Q: The target is copper resistance protein NlpE from Solitalea, possibly a single domain: MNKYFFIIPIVVLLVGCQSNQKEKAAEKAADSIAASTDSLDFDSTDAADAKPVKRLAAAYHGTLPCADCGGITTELSLYEDNTYELSEVYQGKGDGKPFLSRGNYTTDKGFENDDKAVLYVLDYDRQGHERYFLKSNSELIMLDRTGKRIKSVHNYTLVKK

The starting antibody Fv, numbered sequentially along each chain: VH: EVQLLESGPELVRLGASVKVSCKASGYISDDDNFYWVKQSHGKSLEWIGYIILYDGYTSYNQKFKGKATLTVDKSSSTAFMHLNSLTSEDSAVYYCAREDSSDDSSVPFYYWGQGTSVTVSS VL: DIVMTQAAPSVPVTPGESVSISCRSSKSPRLKNPDNLRYWFLQRPGQSPQLLIYRGSNRASGVPDRFSGSGSGTAFTLRISKVEAEDVGVYYCMQRLPRNNTFGGGTKLDVK

The two are predicted to dock like this:
């Protein structure tokens, strides 16, 4: 697969004719994962083609709203090395294969009046491409492009696997 | 060989406007960021804002809100910066810059244009 | 507002010497590794800026390995080992924040 890939317009789009709310989609140049030092058994001869195994920190899944499809089956894996993997399947569109995205995430603190709230911010190192999720117990609530609640009747929640 | 080509030098009057263009060539992803940077004579670099080619999403340095307006023409891979109400403090070289996303990762400010000199005559 | 300070506006150097150029931000990003938001640029006389170091320690394509970046806390440093005559120019640090990019004032490397 080539380094540039076509971006499927994300979801939160149905709104009327005057909108500054074009959600920047999961068009993701996933950050290439540089070969990392997370392999603790330092034997490079046997691992010539082996990918490093990442430790999973958390995983979430759910179906997010989609204006022109039945929903976006979403799986988000967060790894201990602060990388993520995101899988998105647009129900009823295309060939059913997932759109895969990779990149870096960070954890930030503070949301509205709760300075202890935790946010996961995907692609925090690429300005304008961030995706924000508010952590709430065993759920993630997707936020808008500026890190604020999405004003919608639809549910934007992923649940912990 | 040339990755970003800016429009040529501008000599403009106080109070006028100017539009600088920045055309990308070679590999470019639709979701690449274009950056604009000001350098006044003898001074440091100052970030103006960025714009994303795909959807025209912008974010500005607060200092330049109301002064600069960024736009893109996706079909020609060209970014534009419009400066209004020019004063002598707007006399500077203006650079565009672009990220490189050809490698599965994005590196900001990787490619730079040659700079556009804007001189505001009194 | 974040202020980026390069305390030395100019550094004279003789070819073959090693030099360090320092940058300090008034505020560090809240990250485990704040270097991921830190960059170094070179502007040679009469030329556009060029990226040297991105995300703290990664060299841009074509940048010699005598250039290295490192940082801790609010301070970060560009080291140039065995300076060459072609290294003349002004070196700018930059730190990214969510809605801003802030450059330092520059340090001129005056290669004798």

All structures and binding outcomes here are computed predictions, not measurements.

The first candidate carries heavy S105G, light N36G and light R96L. Heavy S105 has no steady contact, light N36 hydrogen-bonds to target Y124, and light R96 bonds to the Y124 and D125 backbone while resting against D125 and Q127. Summarise the predicted effect on binding.

A: Enhanced, so all three mutations carry forward. Light L96 still rests against target D125 and Q127, while light G36 only grazes the target. In the shifted pose, light L31, K32 and R55 gain contacts with target D108, T106 and D125, respectively, perhaps outweighing the lost bonds.

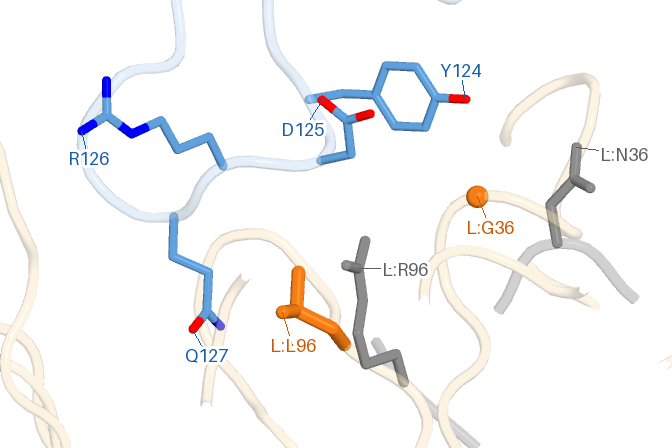
Light R96L and N36G by target Y124 to Q127, with old side chains gray, new ones orange and target residues blue. Here and below, any dashes link polar atoms that lie close in one sampled model; a bond that most other predictions lack is treated as absent in the text.

Q: Light L97's backbone bonds to target Q127, and light P98 touches E130. Do light L97G and P98R weaken or strengthen the modelled grip?

A: Neither, essentially. The backbone bond survives and light R98 forms a salt bridge with target D108, but losing those recent light L31, K32 and R55 contacts may cancel the gain.

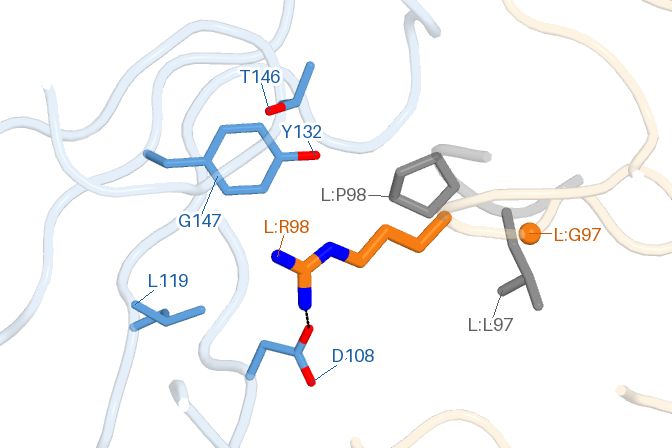
Light P98R and L97G near target D108 and Y132.

Q: Heavy E99 forms a salt bridge with target R126, heavy S101 grazes it and heavy S106 hydrogen-bonds to it. With heavy E99W, S101M and S106D, is predicted binding tightened or loosened?

A: Seemingly neither. Heavy W99 covers target D125 to Q127, heavy M101 contacts R126 and H129, and heavy D106 hardly reaches R126. New packing may compensate for lost polar bonds.

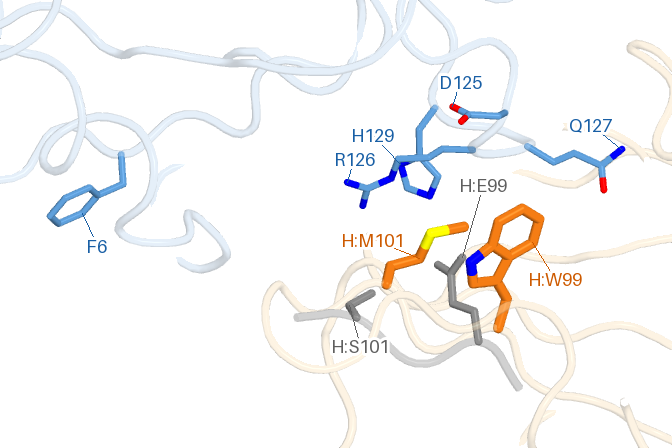
Heavy S101M and E99W near target R126, Q127 and H129.

Q: Next come heavy Y50Q, heavy S101M and light N101S. Heavy Y50 lies against target Q127 and G128, bonding to the latter's backbone, heavy S101 grazes R126, and light N101 bonds to Q127. What is the predicted consequence?

A: Essentially unaltered binding. Heavy Q50 keeps only the target Q127 contact, light S101 preserves its bond, and heavy M101 meets P9. Several hydrogen bonds disappear without evident cost.

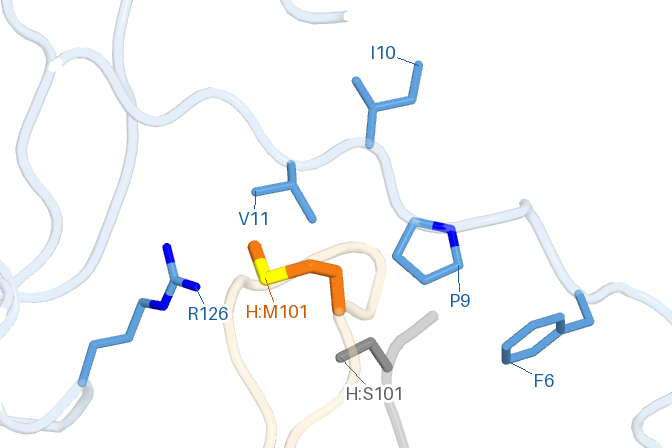
Heavy S101M near target P9 and R126.

Q: Heavy Y27 has no steady contact, heavy I52 sits against target G128 and H129, and light R99 bonds to the R145 backbone. Do heavy Y27P, heavy I52H and light R99Q weaken or strengthen the computed grip?

A: They weaken it. Heavy H52 and light Q99 merely brush the target, and heavy D31, N33 and Y50 each lose a hydrogen bond. A poorer fit along target R126 to H129 may be responsible.

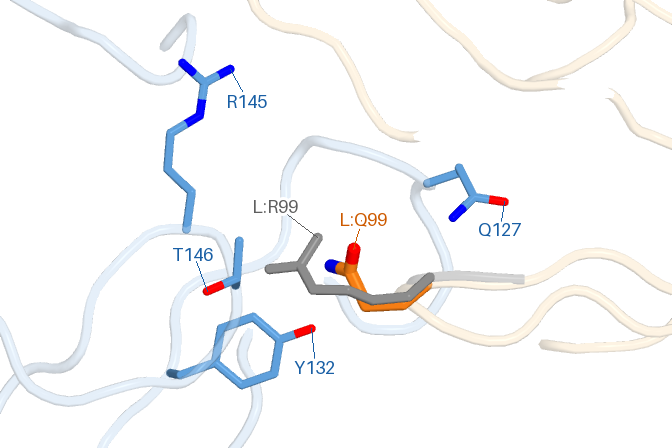
Light R99Q near target Y132, R145 and T146.

Q: Heavy D31 touches target H129 and bonds through its backbone to R126 and H129. Heavy D55 pairs with R145, and heavy G105 has no steady contact. Do heavy D31Y, D55L and G105E tighten or loosen predicted binding?

A: They loosen it. Heavy Y31 keeps the backbone bonds, but heavy L55 and E105 make no lasting contact. Leucine cannot balance target R145's charge, a plausible cause.

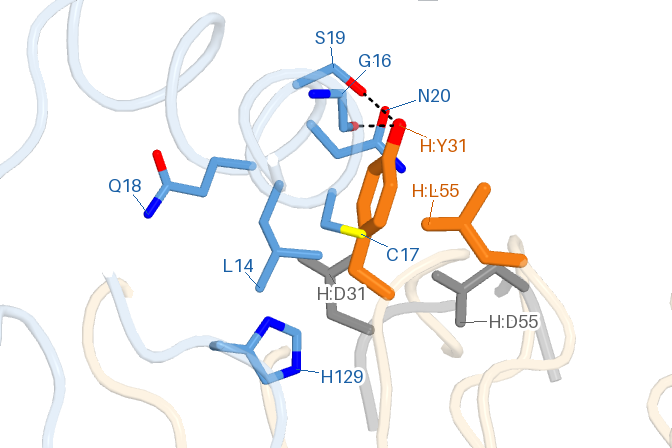
Heavy D31Y and D55L, with target Q18, N20 and H129.

Q: Summarise the prediction for heavy E99D with light P98R, where the glutamate pairs with target R126 and the proline touches E130.

A: Enhanced binding, and both mutations join the best design so far. The shorter heavy D99 loses contact, while light R98 pairs with target D108 and lies against Y132. Charge pairing probably helps, though the same arginine brings no net gain alongside light L97G.

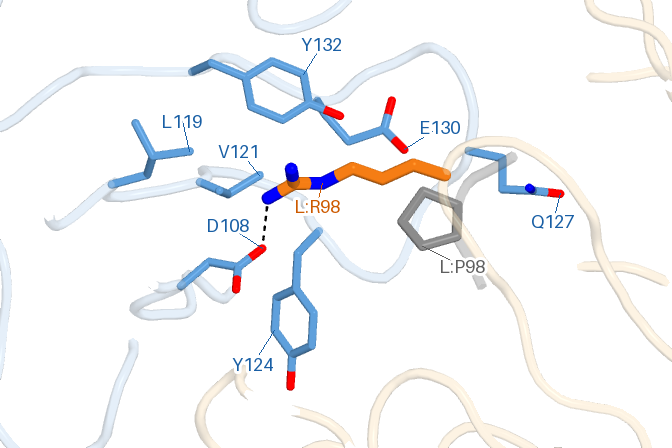
Light P98R near target D108, E130 and Y132.

Q: Heavy D31's backbone bonds to target R126 and H129, heavy Y57 rests on R145, and light L37 on Y124. What do heavy D31H, heavy Y57N and light L37M do to the modelled grip?

A: They weaken it greatly. Heavy H31 loses the target R126 bond, while the other two keep their partners. Asparagine offers R145 no aromatic face, which may contribute.

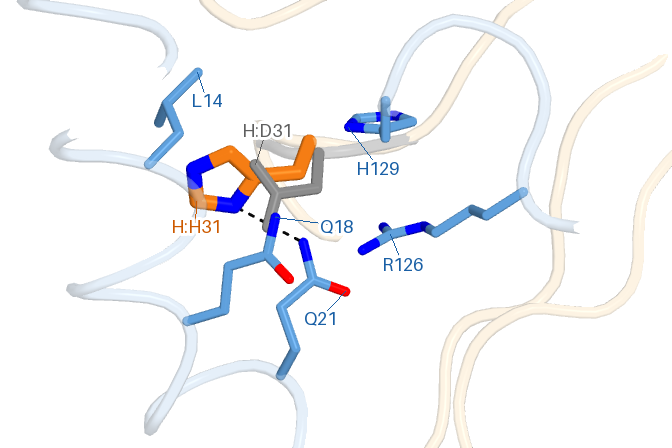
Heavy D31H near target R126 and H129.

Q: Heavy D32 has no steady contact, while heavy S101 and F109 graze target R126 and Q127, respectively. With heavy D32S, S101T and F109T, is predicted binding tighter or looser?

A: Looser, by the look of it. Heavy S32 and T101 skim target R126, and heavy T109 loses touch. Such small contact changes explain little.

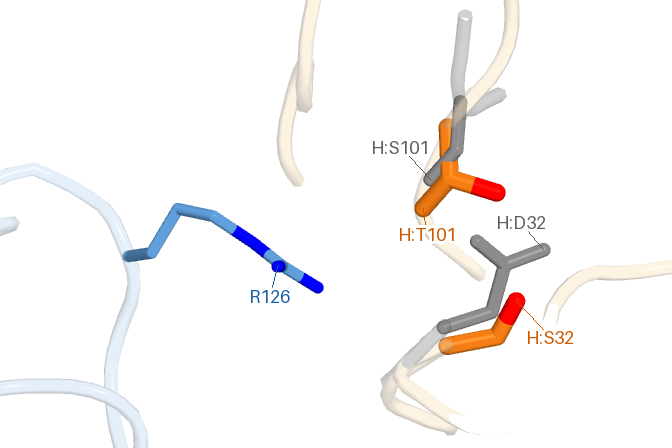
Heavy S101T and D32S near target R126.

Q: Heavy D32 and Y111 lack steady contacts, and light R98 engages target D108 and Y132. Summarise the prediction for heavy D32S, heavy Y111F and light R98L.

A: Reduced binding. Light L98 touches target Y124 instead, giving up the salt bridge. That may matter, but heavy D32S is common to this candidate and the previous one.

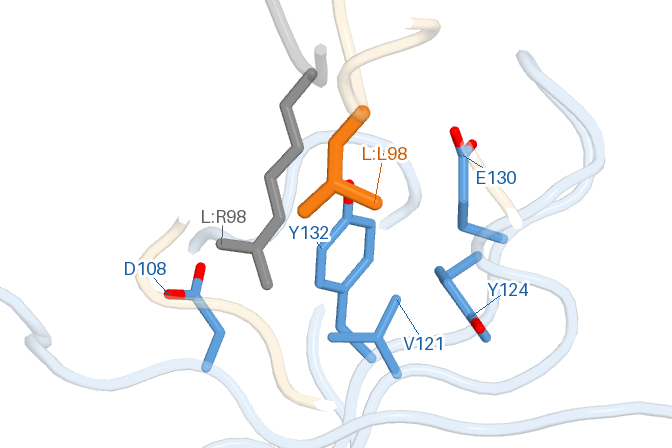
Light R98L near target D108, Y124 and Y132.

Q: Do heavy D32L, Y57L and S106T weaken or strengthen the expected grip? Heavy D32 has no steady partner, heavy Y57 rests on target R145, and heavy S106 on R126.

A: They weaken it greatly, and the pose is different. Heavy L57 touches target R145 and T146, while heavy T106 scarcely meets R126. Losing the aromatic ring or the aspartate's charge could be responsible.

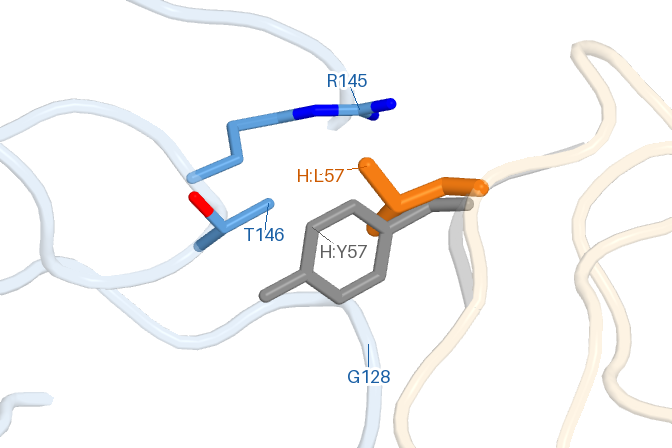
Heavy Y57L near target R145 and T146.

Q: Heavy Y35 grazes target Q127, heavy D55 pairs with R145, and heavy D32 has no steady partner. Do heavy D32E, Y35F and D55V tighten or loosen predicted binding?

A: They loosen it greatly. No reliable pose emerges, so contacts cannot be read. Valine's inability to pair with target R145 is one possible cause.

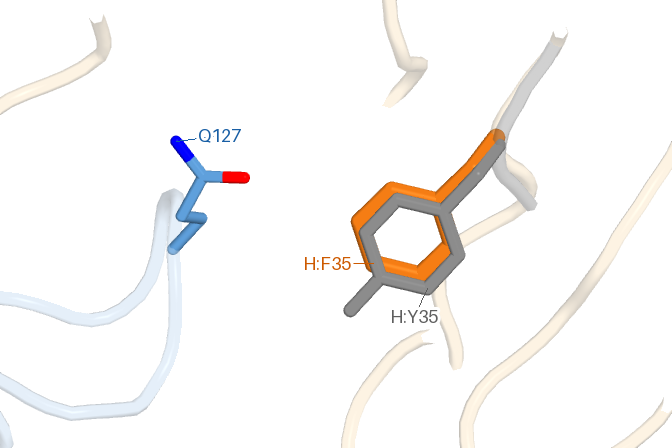
Heavy Y35F laid onto the earlier pose, near target Q127.

Q: Heavy S102 lacks steady contact, light G36 brushes target Y124 and D125, and light N101 bonds to Q127. What is predicted for heavy S102N, light G36R and light N101L?

A: Essentially unaltered binding. Light R36 gains packing and a salt bridge with target D125, while light L101 cannot keep the Q127 bond. The two may offset each other.

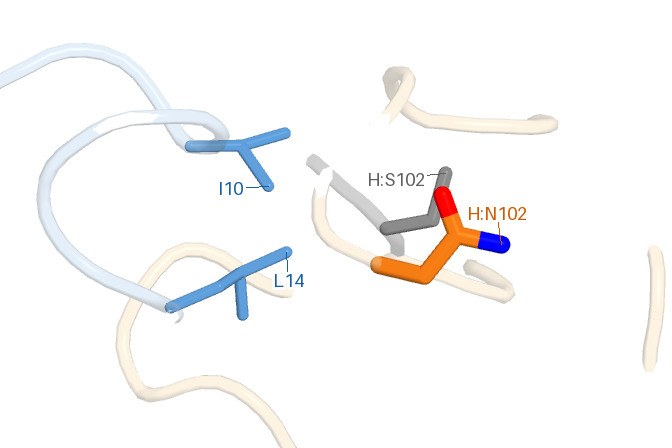
Heavy S102N, with target I10 and L14.

Q: Heavy D31's backbone bonds to target R126 and H129, heavy S101 grazes R126, and light R30 bonds to the K109 backbone. Do heavy D31E, heavy S101L and light R30Y weaken or strengthen the modelled grip?

A: They weaken it. Heavy E31 gains a salt bridge with target R126, and light Y30 lies against T106 and D108. However, both lose their former bonds to R126 and K109, and heavy N33 loses its H129 bond, perhaps outweighing the gains.

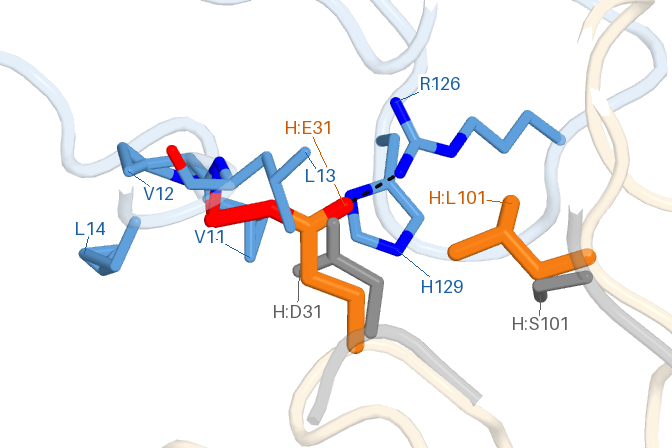
Heavy D31E and S101L near target V11, R126 and H129.

Q: Heavy S106 touches target R126, while heavy Y110 and light S61 lack steady contacts. With heavy S106G, heavy Y110F and light S61M, is predicted binding tightened or loosened?

A: Seemingly neither. None of the new residues holds a contact, so the serine's packing appears dispensable.

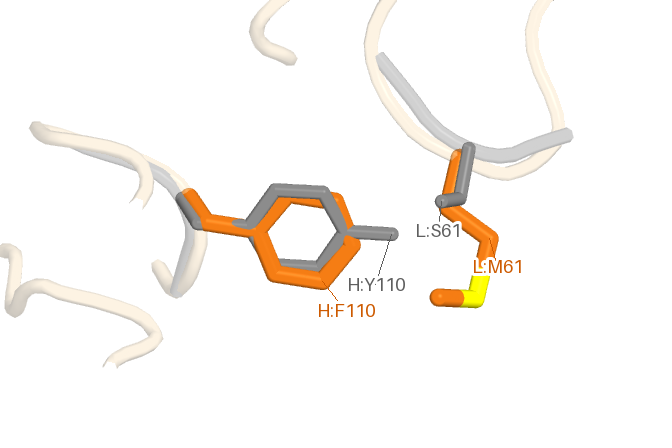
Heavy Y110F and light S61M, with no target residue close enough to draw.

Q: Summarise the prediction for heavy Y57E and S106A, whose original residues rest on target R145 and R126, respectively.

A: Reduced binding. Heavy A106 keeps its contact and heavy E57 pairs with target R145, but the pose shifts and light R98 loses its D108 salt bridge. Charge seems a poor substitute for the ring.

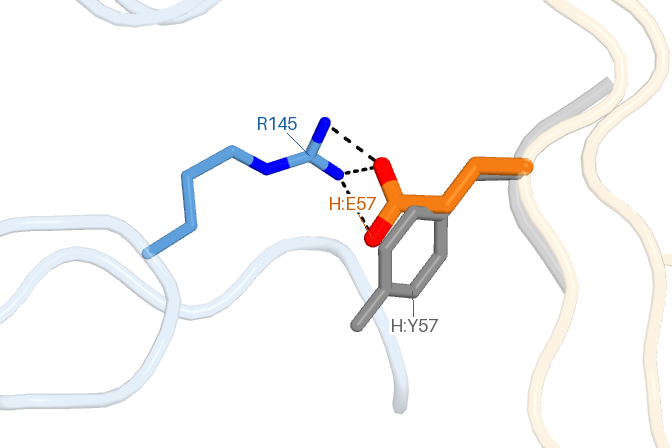
Heavy Y57E beside target R145.

Q: Light R30 bonds to target K109's backbone, and light L96 rests on Q127. Do light R30K and L96I weaken or strengthen the computed grip?

A: They weaken it greatly. Light I96 keeps its contact, but light K30 only skims the target, and light N33 and R55 lose bonds to target Y124 and D125. Lysine's shorter reach or isoleucine's branching may unsettle the fit.

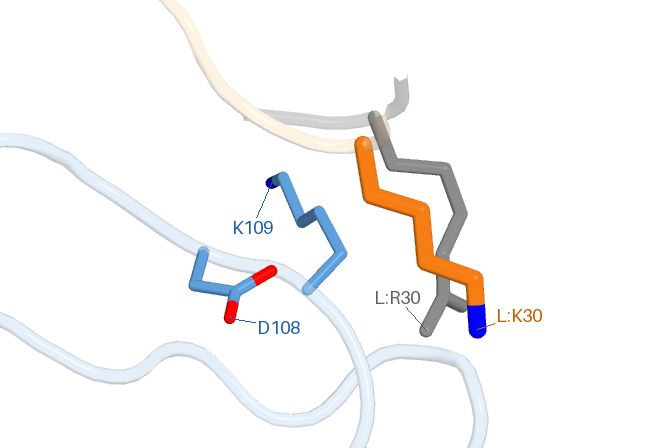
Light R30K near target D108 and K109.

Q: Which design is best overall, and what does this target want?

A: The best carries heavy E99D and S105G with light N36G, R96L and P98R: VH: EVQLLESGPELVRLGASVKVSCKASGYISDDDNFYWVKQSHGKSLEWIGYIILYDGYTSYNQKFKGKATLTVDKSSSTAFMHLNSLTSEDSAVYYCARDDSSDDGSVPFYYWGQGTSVTVSS VL: DIVMTQAAPSVPVTPGESVSISCRSSKSPRLKNPDGLRYWFLQRPGQSPQLLIYRGSNRASGVPDRFSGSGSGTAFTLRISKVEAEDVGVYYCMQLLRRNNTFGGGTKLDVK

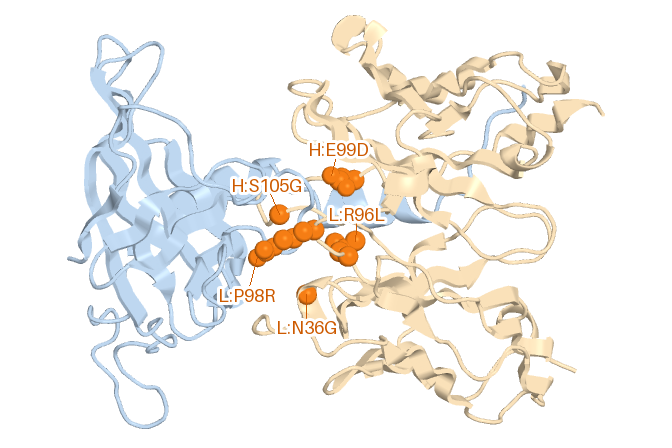
The final complex, with the target pale blue, the binder pale orange and changed side chains as orange spheres.

Its predicted binding is far better than the starting design's, with moderate confidence in the interface.

The predictions favor a close fit around target Y124 to H129, with hydrogen bonds from heavy N33, light N33 and the heavy D31 backbone, and hydrophobic packing from heavy I52 and light L96. They favor an acid at heavy 55 and an aromatic at heavy 57 for target R145, and arginines at light 30, 55 and 98 for the K109 backbone, D125 and D108, respectively. Heavy 105 and 106 tolerate glycine.

They disfavor replacing heavy D55, heavy Y57, light R30 or even heavy D32, which lacks steady contact in the best design, and an added salt bridge does not reliably help. Since mutations always come in groups, each single-position preference remains an inference.